# Reworking a Two-Helix Contact Surface on an Amycolatopsis Carrier Domain

The target is a carrier domain-containing protein from Amycolatopsis, and the binder is a small helical protein.

Target sequence: MADPGTYVDEIRRIISFALELPPERLADTTPFDDLGMTSRQRIQLLARVEVNYGVSVDLDELDRLVDIRGVAEVISEAVAAQRAGG

Starting binder sequence: MSLKKFIKIVKAEGLDEKIIERAKEIYEYLKKRLESGIITEKEFDELFSDYASVMIKMELELKKAKKKQ

Modelled complex:
């Protein structure tokens, strides 16, 4: 499993696909609010990353899913927790 | 889409049934937000439907990728 930078690139591609935006416009720390991401798109993003990485994100961590970096951090933590527990 | 309909589709399409338990968790999360007044009934229906629809779409894509091999 690669470092957080590897998650960032893949997550950018997922969001690029979901929002139909080129990945060049998706900086790691640009708030999703600034991209016009709606609550509906946010829950769609949650579903996509959970299936893509085979994890269930702790619902207490949803407030961290506000930019690509936040998603990458939460996913990295979820993957690590899954490996430790099982 | 309702939780019951989601469950029927997952079973009918032969998808990984672990997503049923997760969808129930998301359903309860959204229900708490509805009961607290944070979201409306319309928003509850839309958010659950969007989550559930993407879960099905992604699982179907994974299933297709496996069959391509």
């Amino acid at each position: 499993m690669a470092d957080p930078g590897t998650y960032v690139d893949e997550i950018r591609r997922i969001i690029s696909f979901a929002l139909e935006l080129p990945p060049e416009r998706l900086a790691d720390t640009t708030p999703f609010d600034d991209l016009g991401m709606t609550s509906r798109q946010r829950i769609q993003l949650l579903a996509r990353v959970e299936v893509n990485y085979g994890v269930s994100v702790d619902l207490d961590e949803l407030d961290r899913l506000v930019d690509i970096r936040g998603v990458a951090e939460v996913i990295s933590e979820a993957v690590a927790a899954q490996r430790a527990g099982g | 889409m309702s939780l019951k309909k989601f469950i029927k589709i997952v079973k009918a399409e032969g998808l990984d049934e672990k997503i049923i338990e997760r969808a129930k968790e998301i359903y309860e999360y959204l229900k708490k937000r509805l009961e607290s007044g944070i979201i409306t009934e319309k928003e509850f229906d839309e958010l659950f439907s969007d989550y559930a629809s993407v879960m099905i779409k992604m699982e179907l894509e994974l299933k297709k990728a496996k069959k391509k091999q």

The structures and binding outcomes described here are all computed, not measured, and only experiments could confirm them.

## The Val51 patch

The first step combined the mutations Glu59→Gln/Leu62→Lys, and the result was a predicted binder about equal to the starting design, which stayed the reference. Both positions lie on the binder's helix 3, near target Val51. Residue 59 made only marginal contact before and after. Leu62 had packed against Val51; Lys62 still did, and added a hydrogen bond to that residue's backbone. Lysine's long hydrocarbon stretch probably allowed it to stand in for leucine.

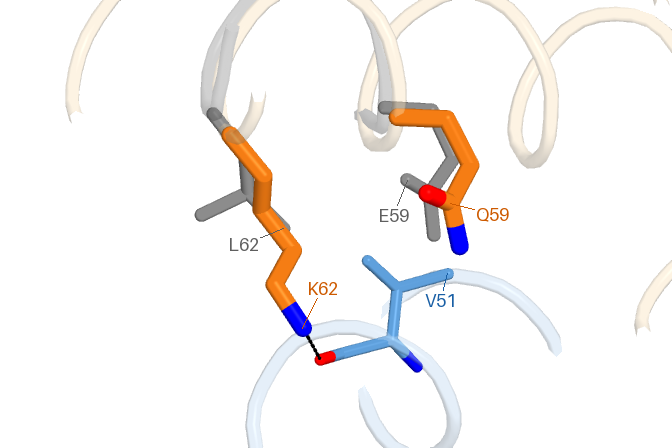
The mutations Leu62→Lys and Glu59→Gln near target Val51, with old side chains in gray, new ones in orange and target residues in blue. Throughout, dashed lines are the polar contacts of just the one model drawn; a bond that most other predictions lack is treated as absent in the text.

## The charged positions, Arg22 and Asp50

Next came Arg22→Leu/Leu30→Met/Asp50→Tyr/Glu59→Asp, a much poorer predicted binder than the reference. In the reference, Arg22 on helix 2 formed a salt bridge with target Glu50, touched Ser56 and hydrogen-bonded to the backbone of Val57. Asp50 on helix 3 formed a salt bridge with target Arg40 and lay against Gln44, while Leu30 packed on Ile43. The model did not settle on a reliable placement for the variant, so its new contacts cannot be read. Leucine and tyrosine carry no charge to replace either salt bridge, a likely contributor, though four mutations came together.

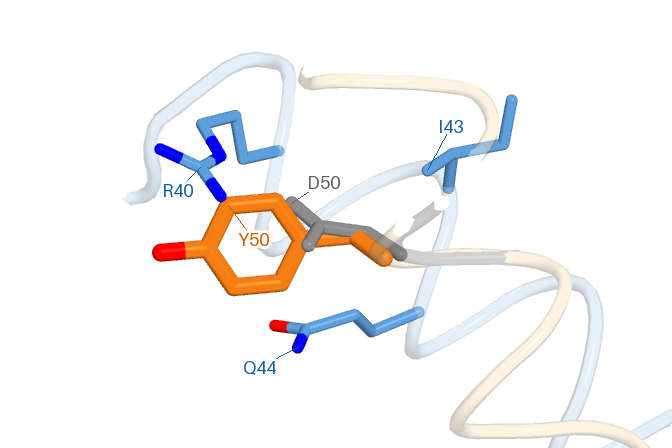
Asp50→Tyr, modelled onto the earlier pose, beside target Arg40, Ile43 and Gln44.

With the starting design still the reference, Arg22→Phe/Ile26→Asn/Asp50→Ser/Leu62→Gln was tested and was also a far poorer predicted binder. Ile26, on helix 2, had grazed target Ile43, Leu46 and Leu59, a greasy setting in which asparagine is a poor substitute. Phe22 and Ser50 again removed the charges facing Glu50 and Arg40. Any of these losses may have mattered; with no dependable pose, they cannot be separated.

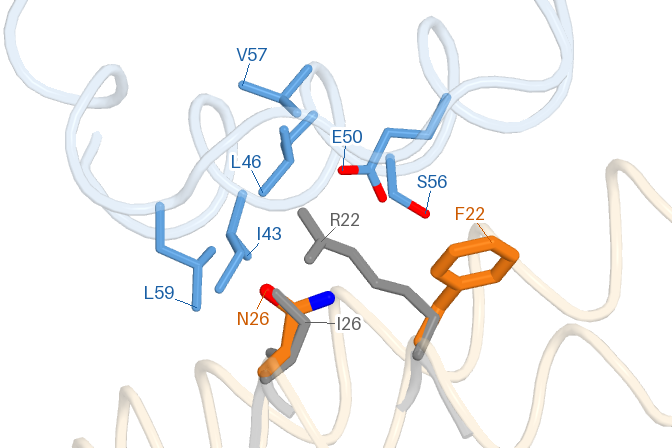
Arg22→Phe and Ile26→Asn, modelled onto the earlier pose, near target Ile43, Leu46, Glu50, Ser56, Val57 and Leu59.

The following step, Arg22→Lys/Tyr29→Gln/Glu46→Asp/Met58→Gln, was a much poorer predicted binder than the same reference, yet this time the pose was clear. Lys22 kept the salt bridge with target Glu50 and the hydrogen bond to the backbone of Val57, and gained one to Ser56. Asp46 kept its salt bridge with Arg40, and Gln58 added a hydrogen bond to Arg48. Gln29 hydrogen-bonded to the backbone of Leu59 but lost Tyr29's packing on Leu62. That loss of nonpolar contact may have hurt, but the contacts as a whole do not explain so large a drop.

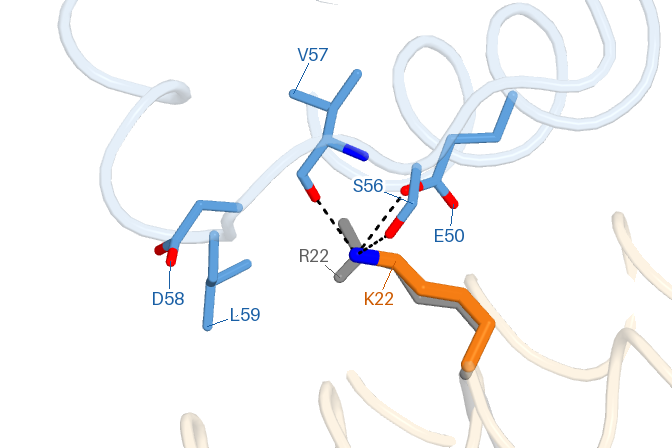
Arg22→Lys near target Glu50, Ser56, Val57, Asp58 and Leu59.

Arg22→Met/Tyr29→His/Asp50→Lys/Glu59→Ala came next and was again a far poorer predicted binder than the unchanged reference. No trustworthy pose emerged. Lys50 would place a positive charge where Asp50 had paired with the positive Arg40 of the target, so repulsion is a plausible part of the cause. Met22 also gave up the charge that had met Glu50, and the step cannot apportion blame between them.

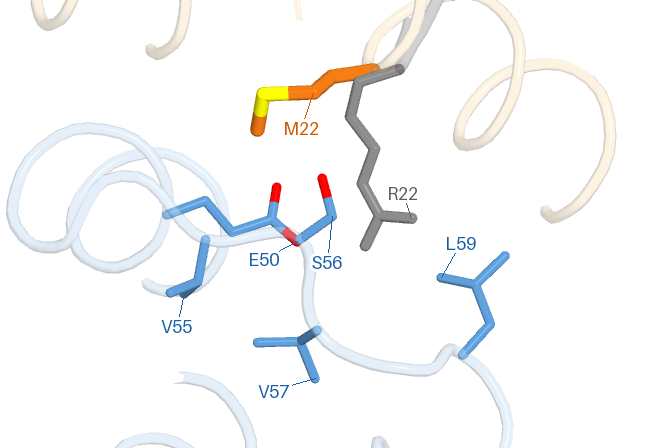
Arg22→Met, modelled onto the earlier pose, near target Glu50, Val55, Ser56, Val57 and Leu59.

## The rim and the middle of helix 3

Glu59→Gln/Glu61→Ala gave a predicted binder on a par with the reference, which was kept. On helix 3, residue 59 only brushed target Val51 in either form, and residue 61 had no lasting contact with the target. With so little at stake in the interface, a small effect is what one would expect.

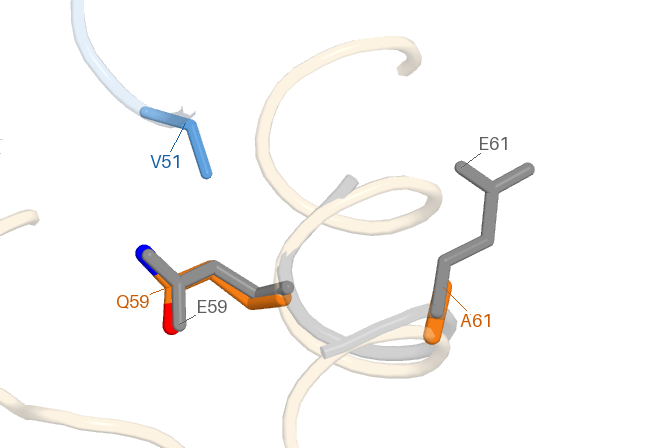
Glu59→Gln and Glu61→Ala, with target Val51.

The step Arg22→Thr/Glu46→Arg/Leu47→Met/Lys57→Val was a much poorer predicted binder than the reference. Glu46 had formed a salt bridge with target Arg40, and its neighbor Leu47 had packed against Ser39, Arg40 and Ile43. Arg46 would set like charge against Arg40, which probably counted against it. Lys57→Val removed a positive charge near target Arg48, but any benefit was not visible in the combination, whose pose was uncertain.

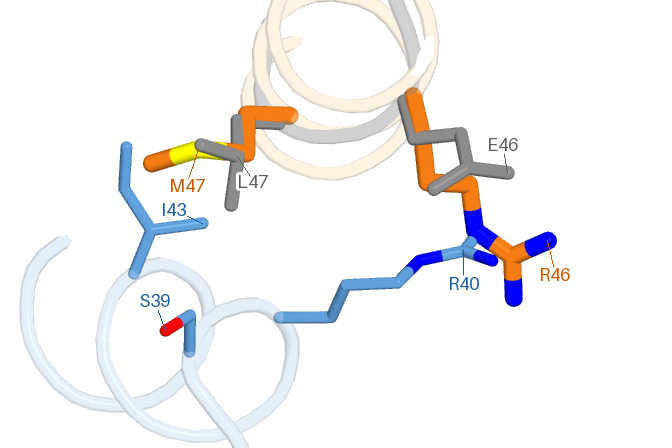
Leu47→Met and Glu46→Arg, modelled onto the earlier pose, near target Ser39, Arg40 and Ile43.

Ile20→Val/Glu25→Gln, both on helix 2, left the predicted binder level with the reference, so nothing was carried forward. Residue 20 did not contact the target, and residue 25 had only a slight touch on Leu59, unchanged by the swap. Both mutations were modest in size and sat away from the main contacts, which fits the flat result.

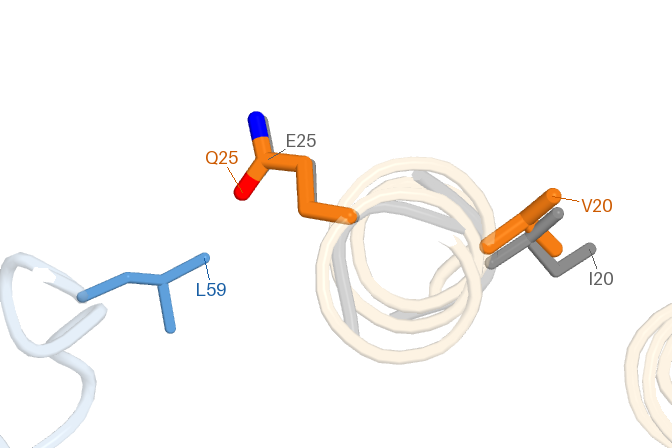
Glu25→Gln and Ile20→Val, with target Leu59.

On helix 3, Glu46→Gly/Leu47→Lys/Asp50→Tyr/Met55→His made a far poorer predicted binder than the reference. Together these replaced two acidic residues facing target Arg40, the leucine packed on Ser39, Arg40 and Ile43, and the methionine packed on Ala47 and Val51. Lysine at 47 would bring positive charge near Arg40, a probable penalty. The pose was not reliable enough to say more, or to single out one mutation.

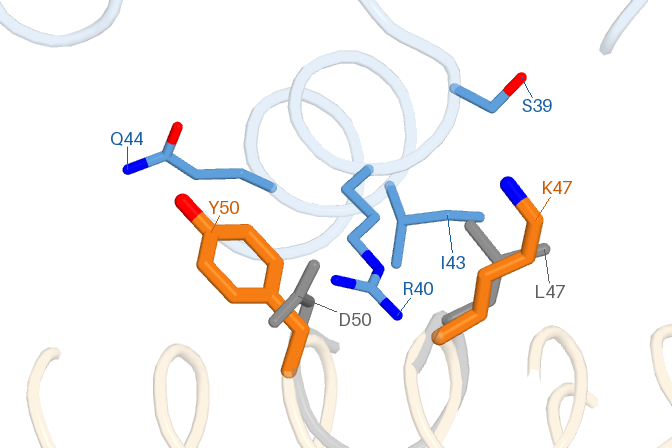
Asp50→Tyr and Leu47→Lys near target Ser39, Arg40, Ile43 and Gln44.

## Helix 3 beside Ala47 and Val51

Met55→Tyr/Leu60→Ile was a better predicted binder than the starting design and became the new reference. Tyr55 packed on target Ala47 and Val51, just as Met55 had, while residue 60 touched nothing on the target in either form. Glu59 now packed on Val51, and Lys57 no longer sat near the like-charged Arg48. Tyrosine's larger aromatic surface may have suited this nonpolar patch, though the two mutations were not tested apart.

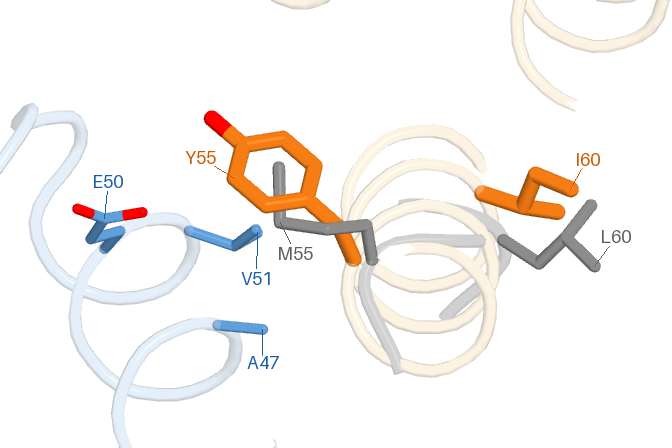
Met55→Tyr and Leu60→Ile near target Ala47, Glu50 and Val51.

Against this new reference, Tyr51→Thr/Leu62→Gly was a much poorer predicted binder. Tyr51, in the middle of helix 3, had packed on target Ile43, Leu46 and Ala47 and hydrogen-bonded to Glu50. Threonine is too small to cover the same area, a likely reason for the fall. Glycine also removed the Leu62 side chain near Val51 and may have loosened the helix, so the blame is shared, and no firm pose was obtained.

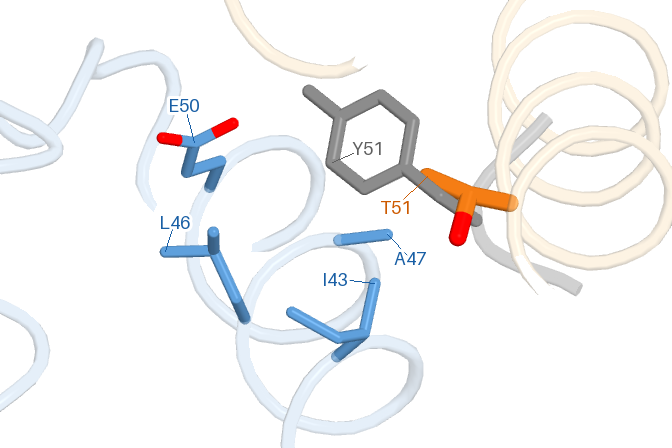
Tyr51→Thr near target Ile43, Leu46, Ala47 and Glu50.

## The Leu59 and Arg40 patches

Tyr29→Phe/Glu46→Gln/Glu59→Gln/Lys64→Arg was a better predicted binder than the reference and replaced it. Phe29 packed on target Leu59 and Leu62 as Tyr29 had. Gln46 still lay against Arg40 without the former salt bridge, Gln59 stayed on Val51, and residue 64 made no target contact. Phenylalanine, lacking tyrosine's hydroxyl, may fit the leucine pair well, but the contacts barely changed and do not reveal which mutation helped.

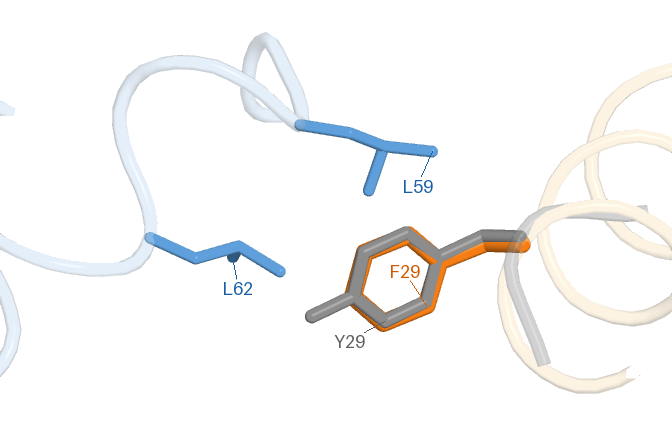
Tyr29→Phe near target Leu59 and Leu62.

From that reference, Arg22→Gly/Leu47→Phe/Gln59→Val/Leu62→Tyr was a far poorer predicted binder. Gly22 could offer none of Arg22's side-chain contacts with target Glu50, Ser56 and Val57. Phe47 was bulkier than the leucine beside Ser39, Arg40 and Ile43, and may have been too large for the space. The pose was unreliable, so these remain candidate causes.

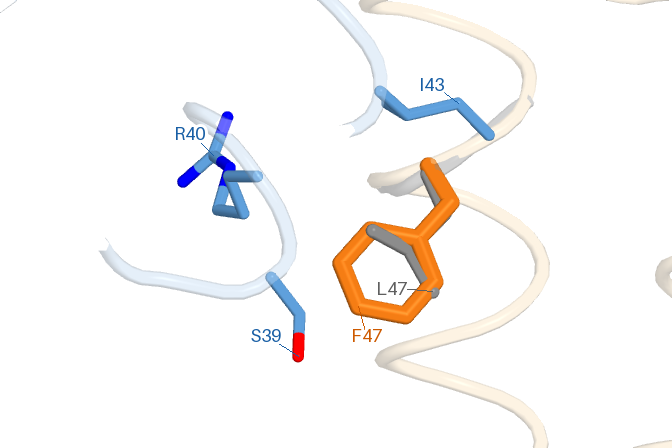
Leu47→Phe, modelled onto the earlier pose, near target Ser39, Arg40 and Ile43.

Asp50→Leu/Met58→Tyr was a poorer predicted binder than the reference, by a plain margin but not a collapse. Leu50 still packed on target Arg40 and Gln44 but lost the salt bridge with Arg40, and Gln46 no longer touched that arginine. Tyr58 kept Met58's contacts with Arg48 and Val51. The lost charge pair is the likeliest reason, with a contribution from residue 58 not excluded.

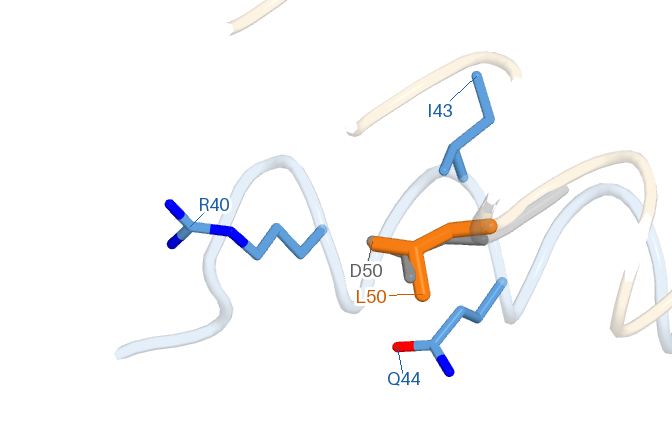
Asp50→Leu near target Arg40, Ile43 and Gln44.

Leu47→Arg/Tyr51→Leu, again on helix 3, was a much poorer predicted binder than the reference. Arg47 lost all steady contact with the target. Leu51 still packed on Ile43 and Ala47 but gave up Leu46 and the hydrogen bond to Glu50, which Tyr55 picked up instead. Binder residues Leu30, Gln46 and Asp50 also lost packing contacts. A positive residue facing Arg40 was probably unwelcome, though either mutation could have begun the disruption.

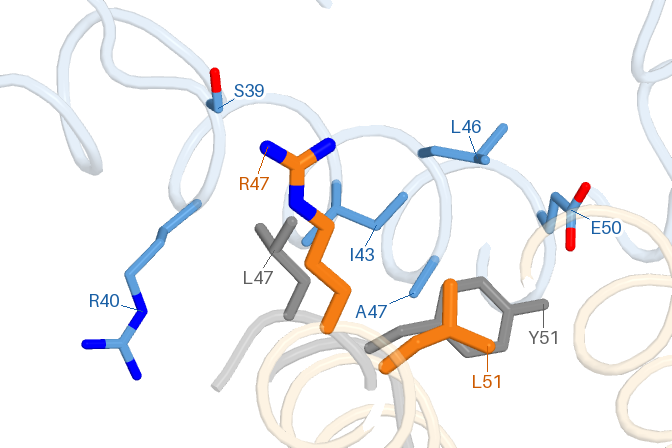
Tyr51→Leu and Leu47→Arg near target Ser39, Arg40, Ile43, Leu46, Ala47 and Glu50.

Arg22→His/Glu25→Trp/Asp50→Trp/Val54→Glu was likewise a far poorer predicted binder than the reference. Val54, on helix 3, had packed on target Gln44, Ala47 and Arg48, while Glu25 had just reached Leu59. Trp50 could not replace the negative charge opposite Arg40, which probably weakened the predicted fit. Four simultaneous mutations and an unsettled pose leave the individual effects open.

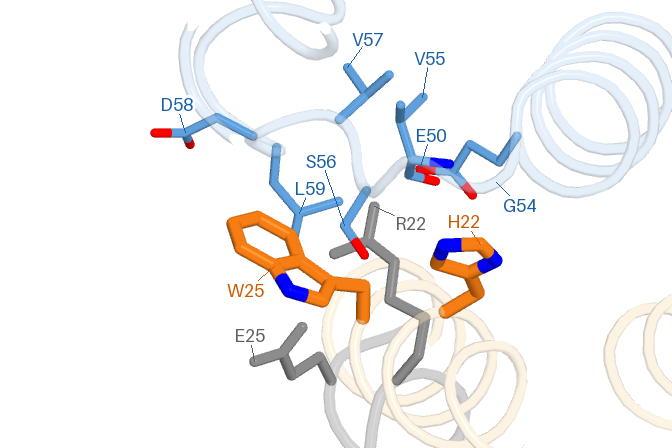
Arg22→His and Glu25→Trp near target Glu50, Gly54, Val55, Ser56, Val57, Asp58 and Leu59.

## Outside the contact surface

Lys8→Arg/Arg33→Gln/Glu35→Asp/Ile56→Leu matched the reference as a predicted binder, and the reference stood. These positions, spread over all three helices, had no steady contact with the target before or after. Mostly conservative changes away from the interface would be expected to matter little.

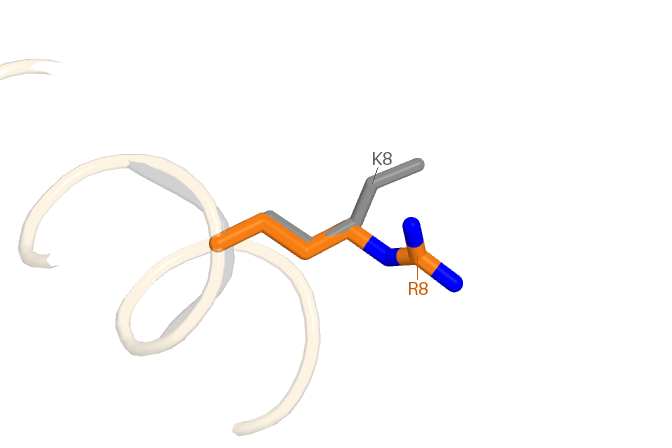
Lys8→Arg, with no target residue close enough to be drawn.

## The resulting design

The best design overall was the reference set by the Phe29 step. It carries Tyr29→Phe, Glu46→Gln, Met55→Tyr, Glu59→Gln, Leu60→Ile and Lys64→Arg, and is a better predicted binder than the starting design.

Final binder sequence: MSLKKFIKIVKAEGLDEKIIERAKEIYEFLKKRLESGIITEKEFDQLFSDYASVYIKMQIELKRAKKKQ

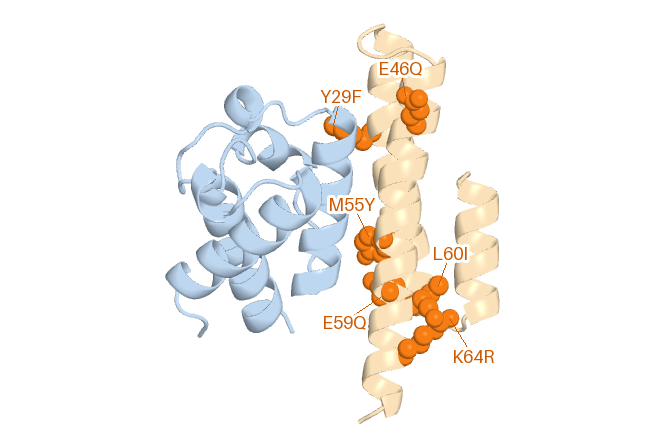
The whole final complex, with the target in pale blue, the binder in pale orange and the side chains that differ from the start as orange spheres.

## What this target wants from a binder

The predictions favor a charged residue at each end of the contact surface. Arg22 faces target Glu50, and every replacement tried there came in a much poorer combination, even lysine, which kept the salt bridge. Asp50 faces target Arg40; neutral or positive substitutes all appeared in poorer combinations, with leucine's the mildest setback.

Between them, the predictions favor nonpolar and aromatic side chains: leucine at 47, tyrosine at 51, valine at 54 and methionine at 58. Alternatives at these positions appeared only in losing combinations, so their separate effects are unproven. An aromatic residue suits position 29, where phenylalanine was part of an improvement, and tyrosine at 55 was part of another.

Position 46 seems to accept glutamine, so its salt bridge with Arg40 looks dispensable. Position 59 tolerates glutamine, and 62 accepted lysine. Changes at positions without target contact had little predicted effect when tested on their own. The main things to avoid are added positive charge near Arg40, loss of the charges at 22 and 50, and small or polar replacements in the nonpolar middle.